The starting design is a nanobody that sits mainly on the loops of a response regulator receiver domain-containing protein from Algoriphagus.

Target: MSESKKILVGEDSSIIINLTKNVLAFENYQMKAARNGKQVLEFLEKEPFDLILMDISMPVMDGVECTRLIRSHSNPAVSKLPIIAISGNIHNYTPEEFRRLGFDDFIQKPLDYDKVLATVKKILS

Starting nanobody: QVQLQESGGGLVQPGGSLRLSCAASGSSSIIQSAGWYRQAPGKQRELVAAIYDDDETDYADSVKGRFTISRDNAKNTVYLQMNSLKPEDTAVYYCTAELTGATTSYWGQGTQVTVSS

A model of the two together, with the target as the first chain:
């Protein structure tokens, strides 16, 4: 009963959303896409998820602020969700800064989809 | 060096209209996605409208039906048409955008919108 994991993907690009959906489907992961930080928070209020992939480099996502709000949530099922950062500019952050901001791991753009899948599997295993 | 320049803010009476513009300069790349945020004194910054790479749009509930985001790629400009303005729309409005091929997002300096009788 725990084999169908659901992943919330915060990403504003239609192309990346579709590619990520196809990759996650190889492991039968379900996906829901939020195209801005408000949608991420709204979806977390409406349904459960097992992991968040958060693109923090997009202007309409505000993924750092969104993550801060998630970590401050009163419900541990939300505040303790694994969050993987996706970033196009690794030089903005050290690994320690990512963890202080509330991220459990990160993936650098351009996306290596084998690495995306491996990272998600590792955290969900 | 990429710059976003907002314009079109000002003072308007309730029920009036304003059109905000956000022009990108300093790059040959076009706007891939963009949004407008607003921040009133003492309040958190909120996303007002977004337009994505496939031209889909999203709006805050408080502005749906009154505000329209659009863009003109030939001018590398994003617009926010604001109709039926209310005093609660008073805020500094900020444009933000990602350009095609860029590794970072950009923000404008903000433009004041004041709705008062």
């Amino acid at each position: 009963m725990s084999e169908s994991k659901k992943i919330l993907v915060g990403e504003d690009s239609s192309i990346i959303i579709n590619l990520t959906k196809n990759v996650l489907a190889f492991e039968n992961y379900q996906m829901k896409a939020a195209r801005n930080g408000k949608q991420v928070l709204e979806f977390l209020e409406k349904e459960p998820f097992d992991l968040i992939l958060m693109d923090i480099s997009m202007p309409v996502m505000d993924g750092v602020e969104c993550t801060r709000l998630i970590r401050s949530h009163s419900n541990p099922a939300v505040s303790k969700l694994p969050i993987i950062a996706i970033s196009g500019n690794i030089h903005n952050y050290t690994p320690e800064e990512f963890r202080r901001l509330g991220f459990d791991d990160f993936i650098q753009k351009p996306l290596d989809y084998d690495k995306v899948l491996a990272t998600v599997k590792k955290i969900l295993s | 060096q990429v710059q976003l320049q907002e314009s079109g803010g000002g003072l308007v009476q309730p029920g009036g209209s304003l059109r905000l513009s956000c022009a990108a300069s300093g790059s040959s790349s076009i706007i891939q996605s963009a949004g407008w945020y607003r921040q009133a004194p003492g309040k958190q910054r909120e996303l007002v409208a977004a337009i994505y790479d496939d031209d889909e749009t999203d709006y805050a509930d408080s502005v749906k039906g009154r505000f329209t985001i659009s863009r003109d790629n030939a001018k590398n400009t994003v617009y926010l048409q604001m109709n039926s303005l209310k005093p609660e729309d008073t805020a500094v409005y900020y444009c933000t955008a990602e350009l095609t091929g860029a590794t970072t997002s950009y923000w404008g300096q903000g433009t004041q919108v004041t709705v008062s009788s």

The binder's CDR2 lies against target Ser13, Ser14, Arg35 and Asn36, CDR1 reaches target Asp12, and CDR3 gathers around target Pro59. All structures and binding effects here are computed, not measured, and may be mistaken. Each variant is built from and compared with the reference, the best design so far.

Changing serine 33 to glycine, tyrosine 52 to arginine and threonine 96 to glutamate gives a variant predicted to bind far worse. The old side chains hydrogen-bond to target Asp12 and Asn36 and rest on Pro59, respectively. The variant cannot be placed reliably, so its contacts are unknown.

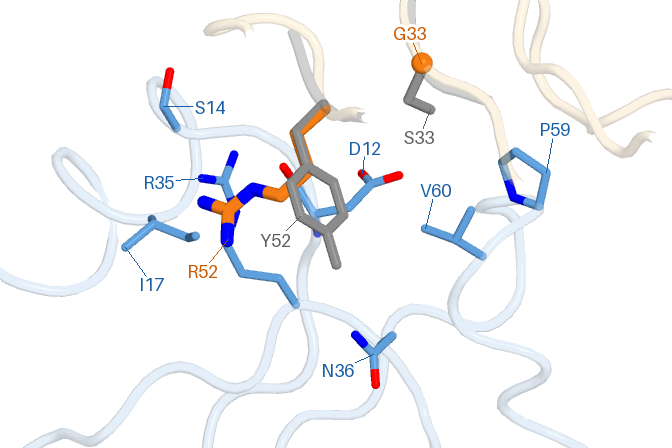
Tyrosine 52 to arginine and serine 33 to glycine are overlaid on the reference pose, with old side chains gray, new ones orange and target residues, including Asp12 and Arg35, blue. Here and below, any dashes link polar atoms that lie close in one sampled model; the description keeps to bonds found in a majority of the models.

With serine 33 to leucine alone, the nanobody is predicted to bind far worse. Leucine cannot replace serine's hydrogen bond to target Asp12 and may be too bulky here, though no dependable pose confirms this.

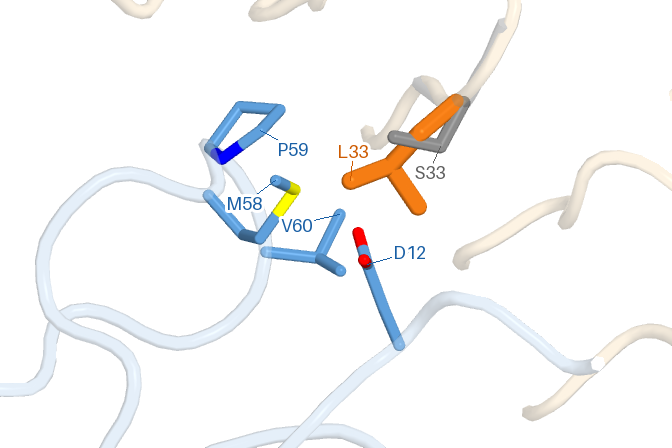
Serine 33 to leucine is overlaid near target Asp12, Pro59 and Val60.

A variant combining tyrosine 52 to lysine, alanine 97 to arginine and serine 105 to valine is predicted to bind far worse. Its placement is uncertain. One plausible cost is the binder's Tyr52 ring, which lies against target Asp12, Arg35 and Val60.

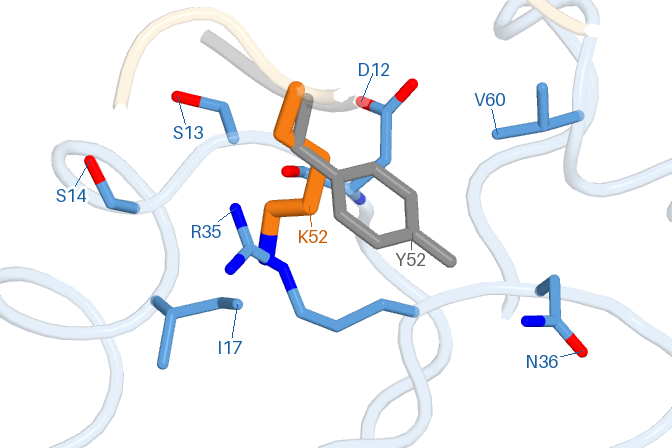
Tyrosine 52 to lysine is overlaid near target Asp12, Arg35 and Asn36.

Aspartate 54 to tyrosine makes predicted binding far worse. The aspartate touches target Ser14 and forms a salt bridge with Arg35. No clear pose emerges, but a large neutral ring would forfeit that charge pairing.

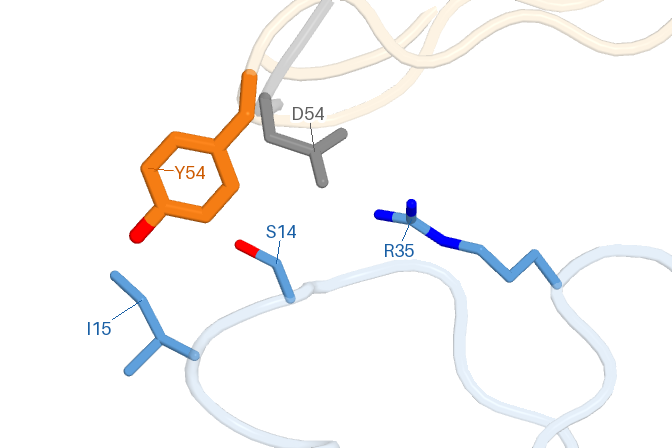
Aspartate 54 to tyrosine is overlaid near target Ser14 and Arg35.

After aspartate 58 to serine, the design is predicted to bind about the same. A hydrogen bond to target Gln39 gives way to glancing contact with Asn36 and Gln39, and binder Asp61 comes near the like-charged target Glu42. That hydrogen bond seems dispensable, but the edit is not kept.

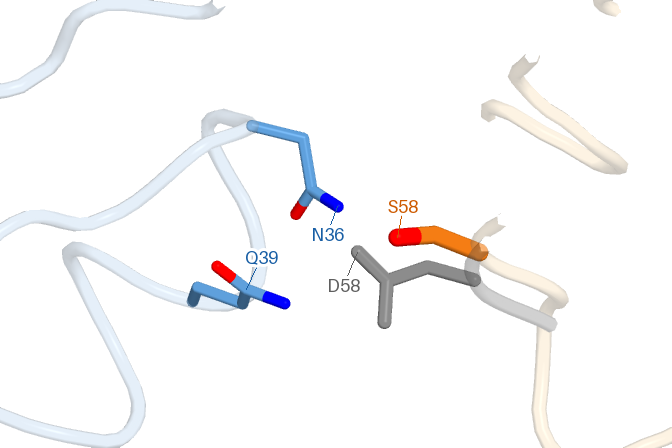
Aspartate 58 to serine is shown with target Asn36 and Gln39.

Together, glycine 35 to serine, tyrosine 52 to glutamate and threonine 96 to tryptophan yield a variant predicted to bind far worse. Its pose is unresolved. An acid beside target Asp12 could be responsible, as could added bulk near Pro59 and Val60.

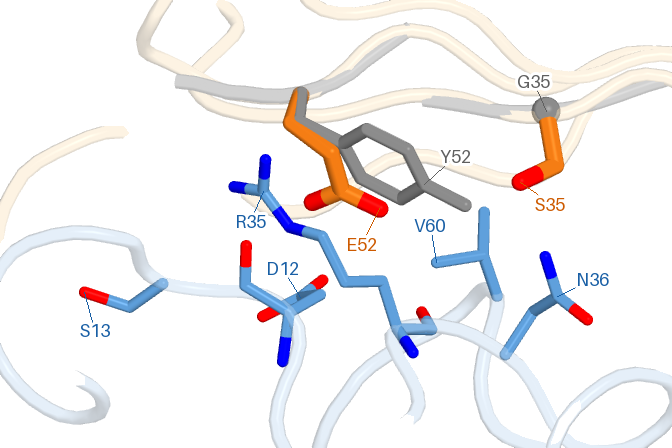
Tyrosine 52 to glutamate and glycine 35 to serine are overlaid near target Asp12 and Val60.

The variant with serine 33 to glycine, glycine 35 to histidine and threonine 96 to glycine is predicted to bind far worse. It strips away side chains that meet target Asp12 and Pro59, and adds a ring where glycine only grazes target Val60. Its own contacts cannot be assigned.

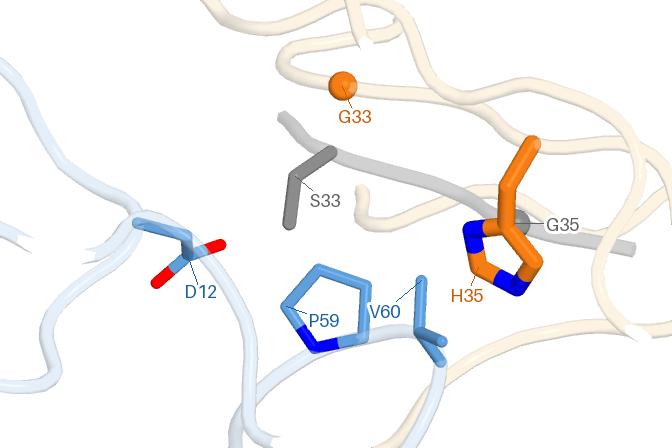
Serine 33 to glycine and glycine 35 to histidine are shown with target Asp12, Pro59 and Val60.

With serine 33 to arginine, aspartate 54 to glutamate and serine 105 to isoleucine, predicted binding is far worse. The charges look suited to target Asp12 and Arg35, so the larger side chains may simply not fit, although there is no trustworthy pose to check.

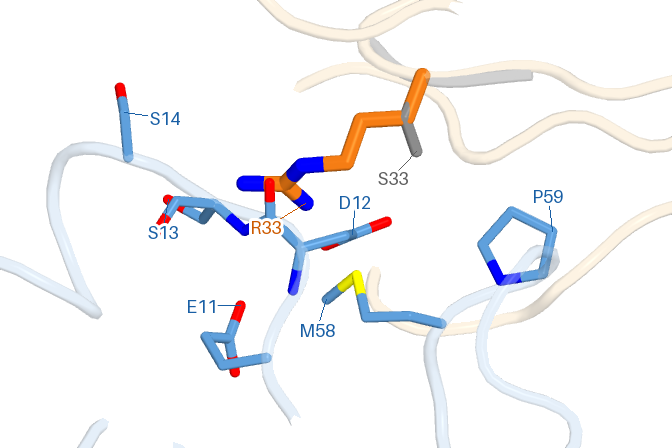
Serine 33 to arginine is overlaid near target Glu11, Asp12 and Pro59.

Editing tyrosine 52 to glutamate, glutamate 98 to asparagine and serine 105 to alanine produces a design predicted to bind far worse. It finds no convincing placement. One acid near target Asp12 is removed, but another arrives at the expense of the aromatic ring.

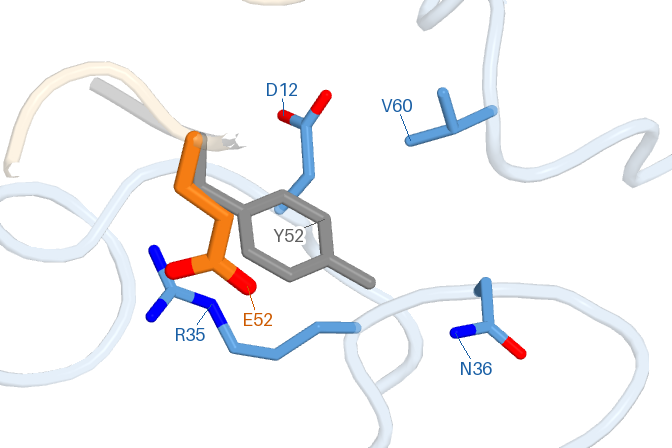
Tyrosine 52 to glutamate is overlaid near target Asp12, Arg35 and Asn36.

A variant carrying aspartate 54 to alanine, glutamate 98 to tryptophan and threonine 103 to tyrosine is predicted to bind far worse. Alanine cannot keep the salt bridge to target Arg35, and the new rings might crowd target Pro59 and Gly88, though their positions are uncertain.

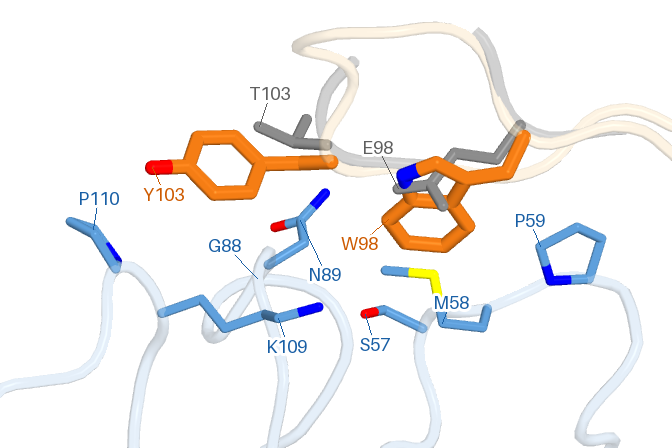
Glutamate 98 to tryptophan and threonine 103 to tyrosine are overlaid near target Pro59, Gly88 and Lys109.

With glutamate 98 to lysine, the nanobody is predicted to bind better. The glutamate sits close to the negative target Asp12, whereas lysine forms a salt bridge with it. Lysine still touches target Pro59, but leaves Met58 and lies near the positive Lys109. Turning repulsion into attraction apparently outweighs those costs, and this variant replaces the starting design as the reference.

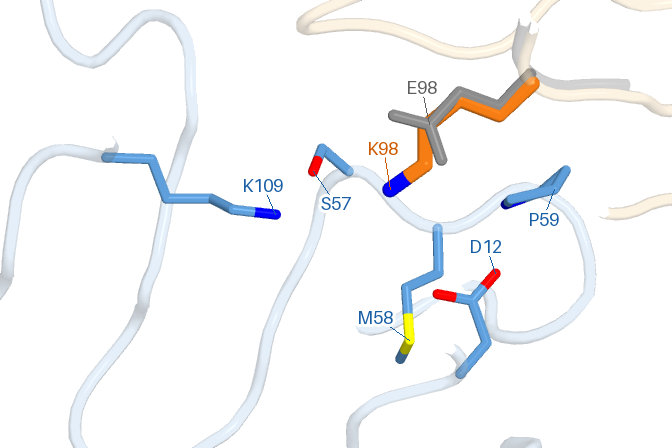
Glutamate 98 to lysine is shown with target Asp12, Pro59 and Lys109.

Isoleucine 30 to leucine, serine 33 to threonine and serine 105 to valine give a variant predicted to bind better. Binder Thr33 keeps the hydrogen bond to target Asp12 and, with its extra methyl group, packs against Asp12, Pro59 and Val60. Binder Val105 touches target Met58 as well as Pro59, while position 30 makes no lasting contact before or after. Elsewhere, binder Tyr37 loses its packing against target Val60, and binder Lys64 approaches target Lys38. The added nonpolar contact probably helps, but no edit is isolated. All three enter the reference.

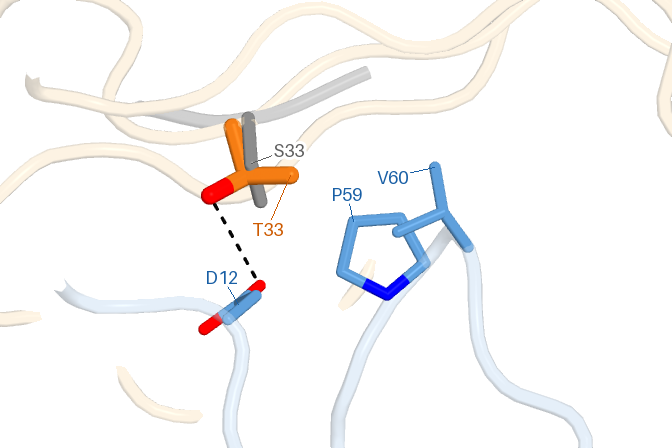
Serine 33 to threonine is shown with target Asp12, Pro59 and Val60.

Changing tyrosine 52 to leucine, aspartate 53 to asparagine and threonine 103 to tyrosine makes predicted binding far worse. Leucine cannot hydrogen-bond to target Asn36, asparagine lacks the charge to pair with target Arg35, and tyrosine adds bulk by target Gly88. The pose is too doubtful to suggest which matters most.

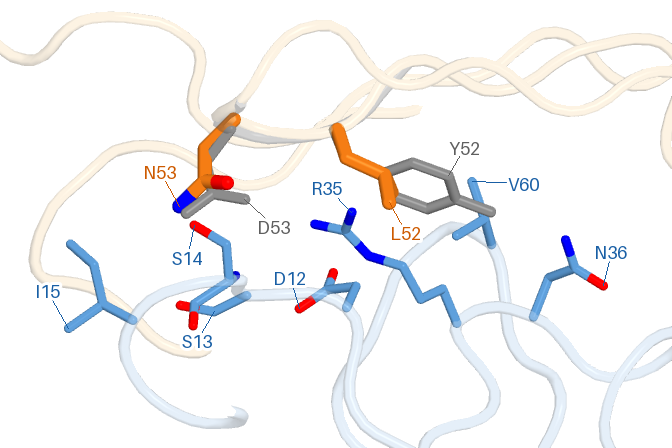
Tyrosine 52 to leucine and aspartate 53 to asparagine are overlaid near target Ser14, Arg35 and Asn36.

The variant with glutamine 32 to alanine, threonine 96 to arginine and threonine 103 to aspartate is predicted to bind better. Binder Asp103 still rests on target Gly88 and adds a hydrogen bond to its backbone and a salt bridge with Lys109, despite lying near target Asp55. Binder Arg96 trades packing against target Pro59 for a hydrogen bond to the Met58 backbone, and binder Ala32 gives up only faint contact with target Asp12 and Ser13.

Neighbours shift too. Binder Ala50 and Tyr52 now meet target Pro59, binder Thr33 and Ala50 leave target Val60, and binder Tyr37 moves its hydrogen bond from the backbone of target Pro59 to that of Val60. The new polar contacts may explain the gain, though the edits cannot be separated. All three are kept.

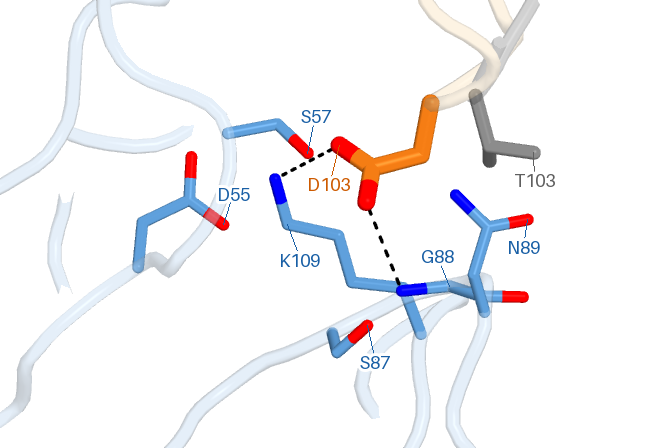
Threonine 103 to aspartate is shown with target Asp55, Gly88 and Lys109.

Glutamate 56 to lysine leaves predicted binding essentially unchanged. The glutamate only brushes target Arg35, and lysine puts a like charge nearby at little apparent cost, perhaps because the position is peripheral. The reference stays as it is.

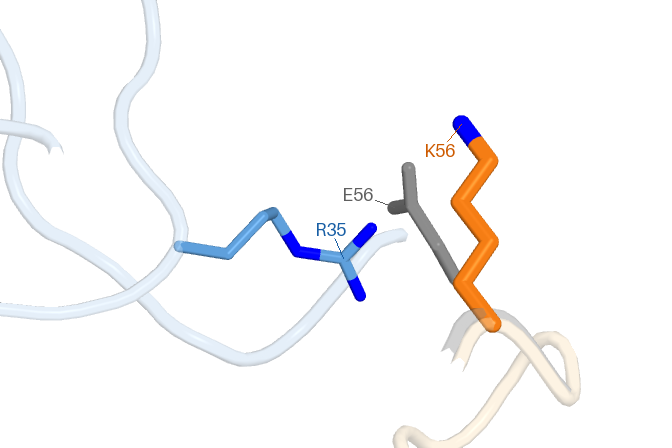
Glutamate 56 to lysine is shown with target Arg35.

The best design carries Leu30, Ala32, Thr33, Arg96, Lys98, Asp103 and Val105. It is predicted to bind far better than the start, with a confidently modelled interface.

Final nanobody: QVQLQESGGGLVQPGGSLRLSCAASGSSSLIATAGWYRQAPGKQRELVAAIYDDDETDYADSVKGRFTISRDNAKNTVYLQMNSLKPEDTAVYYCRAKLTGADTVYWGQGTQVTVSS

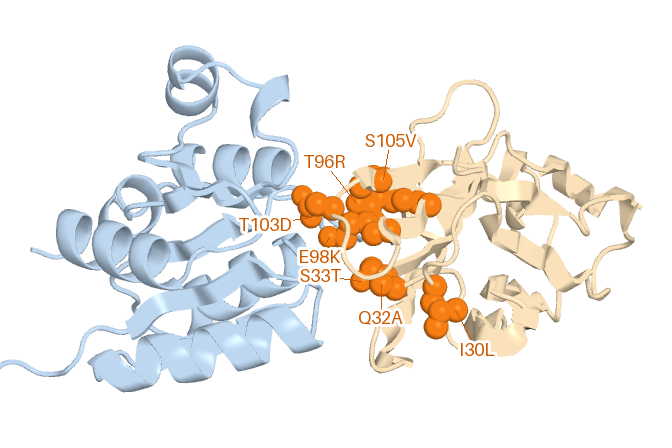
The whole final complex shows the target in pale blue, the binder in pale orange and side chains that differ from the start as orange spheres.

The predictions favor a binder that matches this target's charges locally. Binder Lys98 pairs with target Asp12 and, in the final model, Asp55, while acids at binder positions 53 and 54 meet target Arg35 and one at 103 meets target Lys109. They also favor a small hydroxyl-bearing side chain at binder position 33 for target Asp12, and hydrogen-bond donors at 37 and 96 for the backbone around target Pro59. Binder Tyr52 appears worth keeping for its ring and its bond to target Asn36, although it is never edited alone. Binder positions 56 and 58 tolerate the edits tried. The choices to avoid are bulk at 33, a neutral ring at 54 and an acid at 98.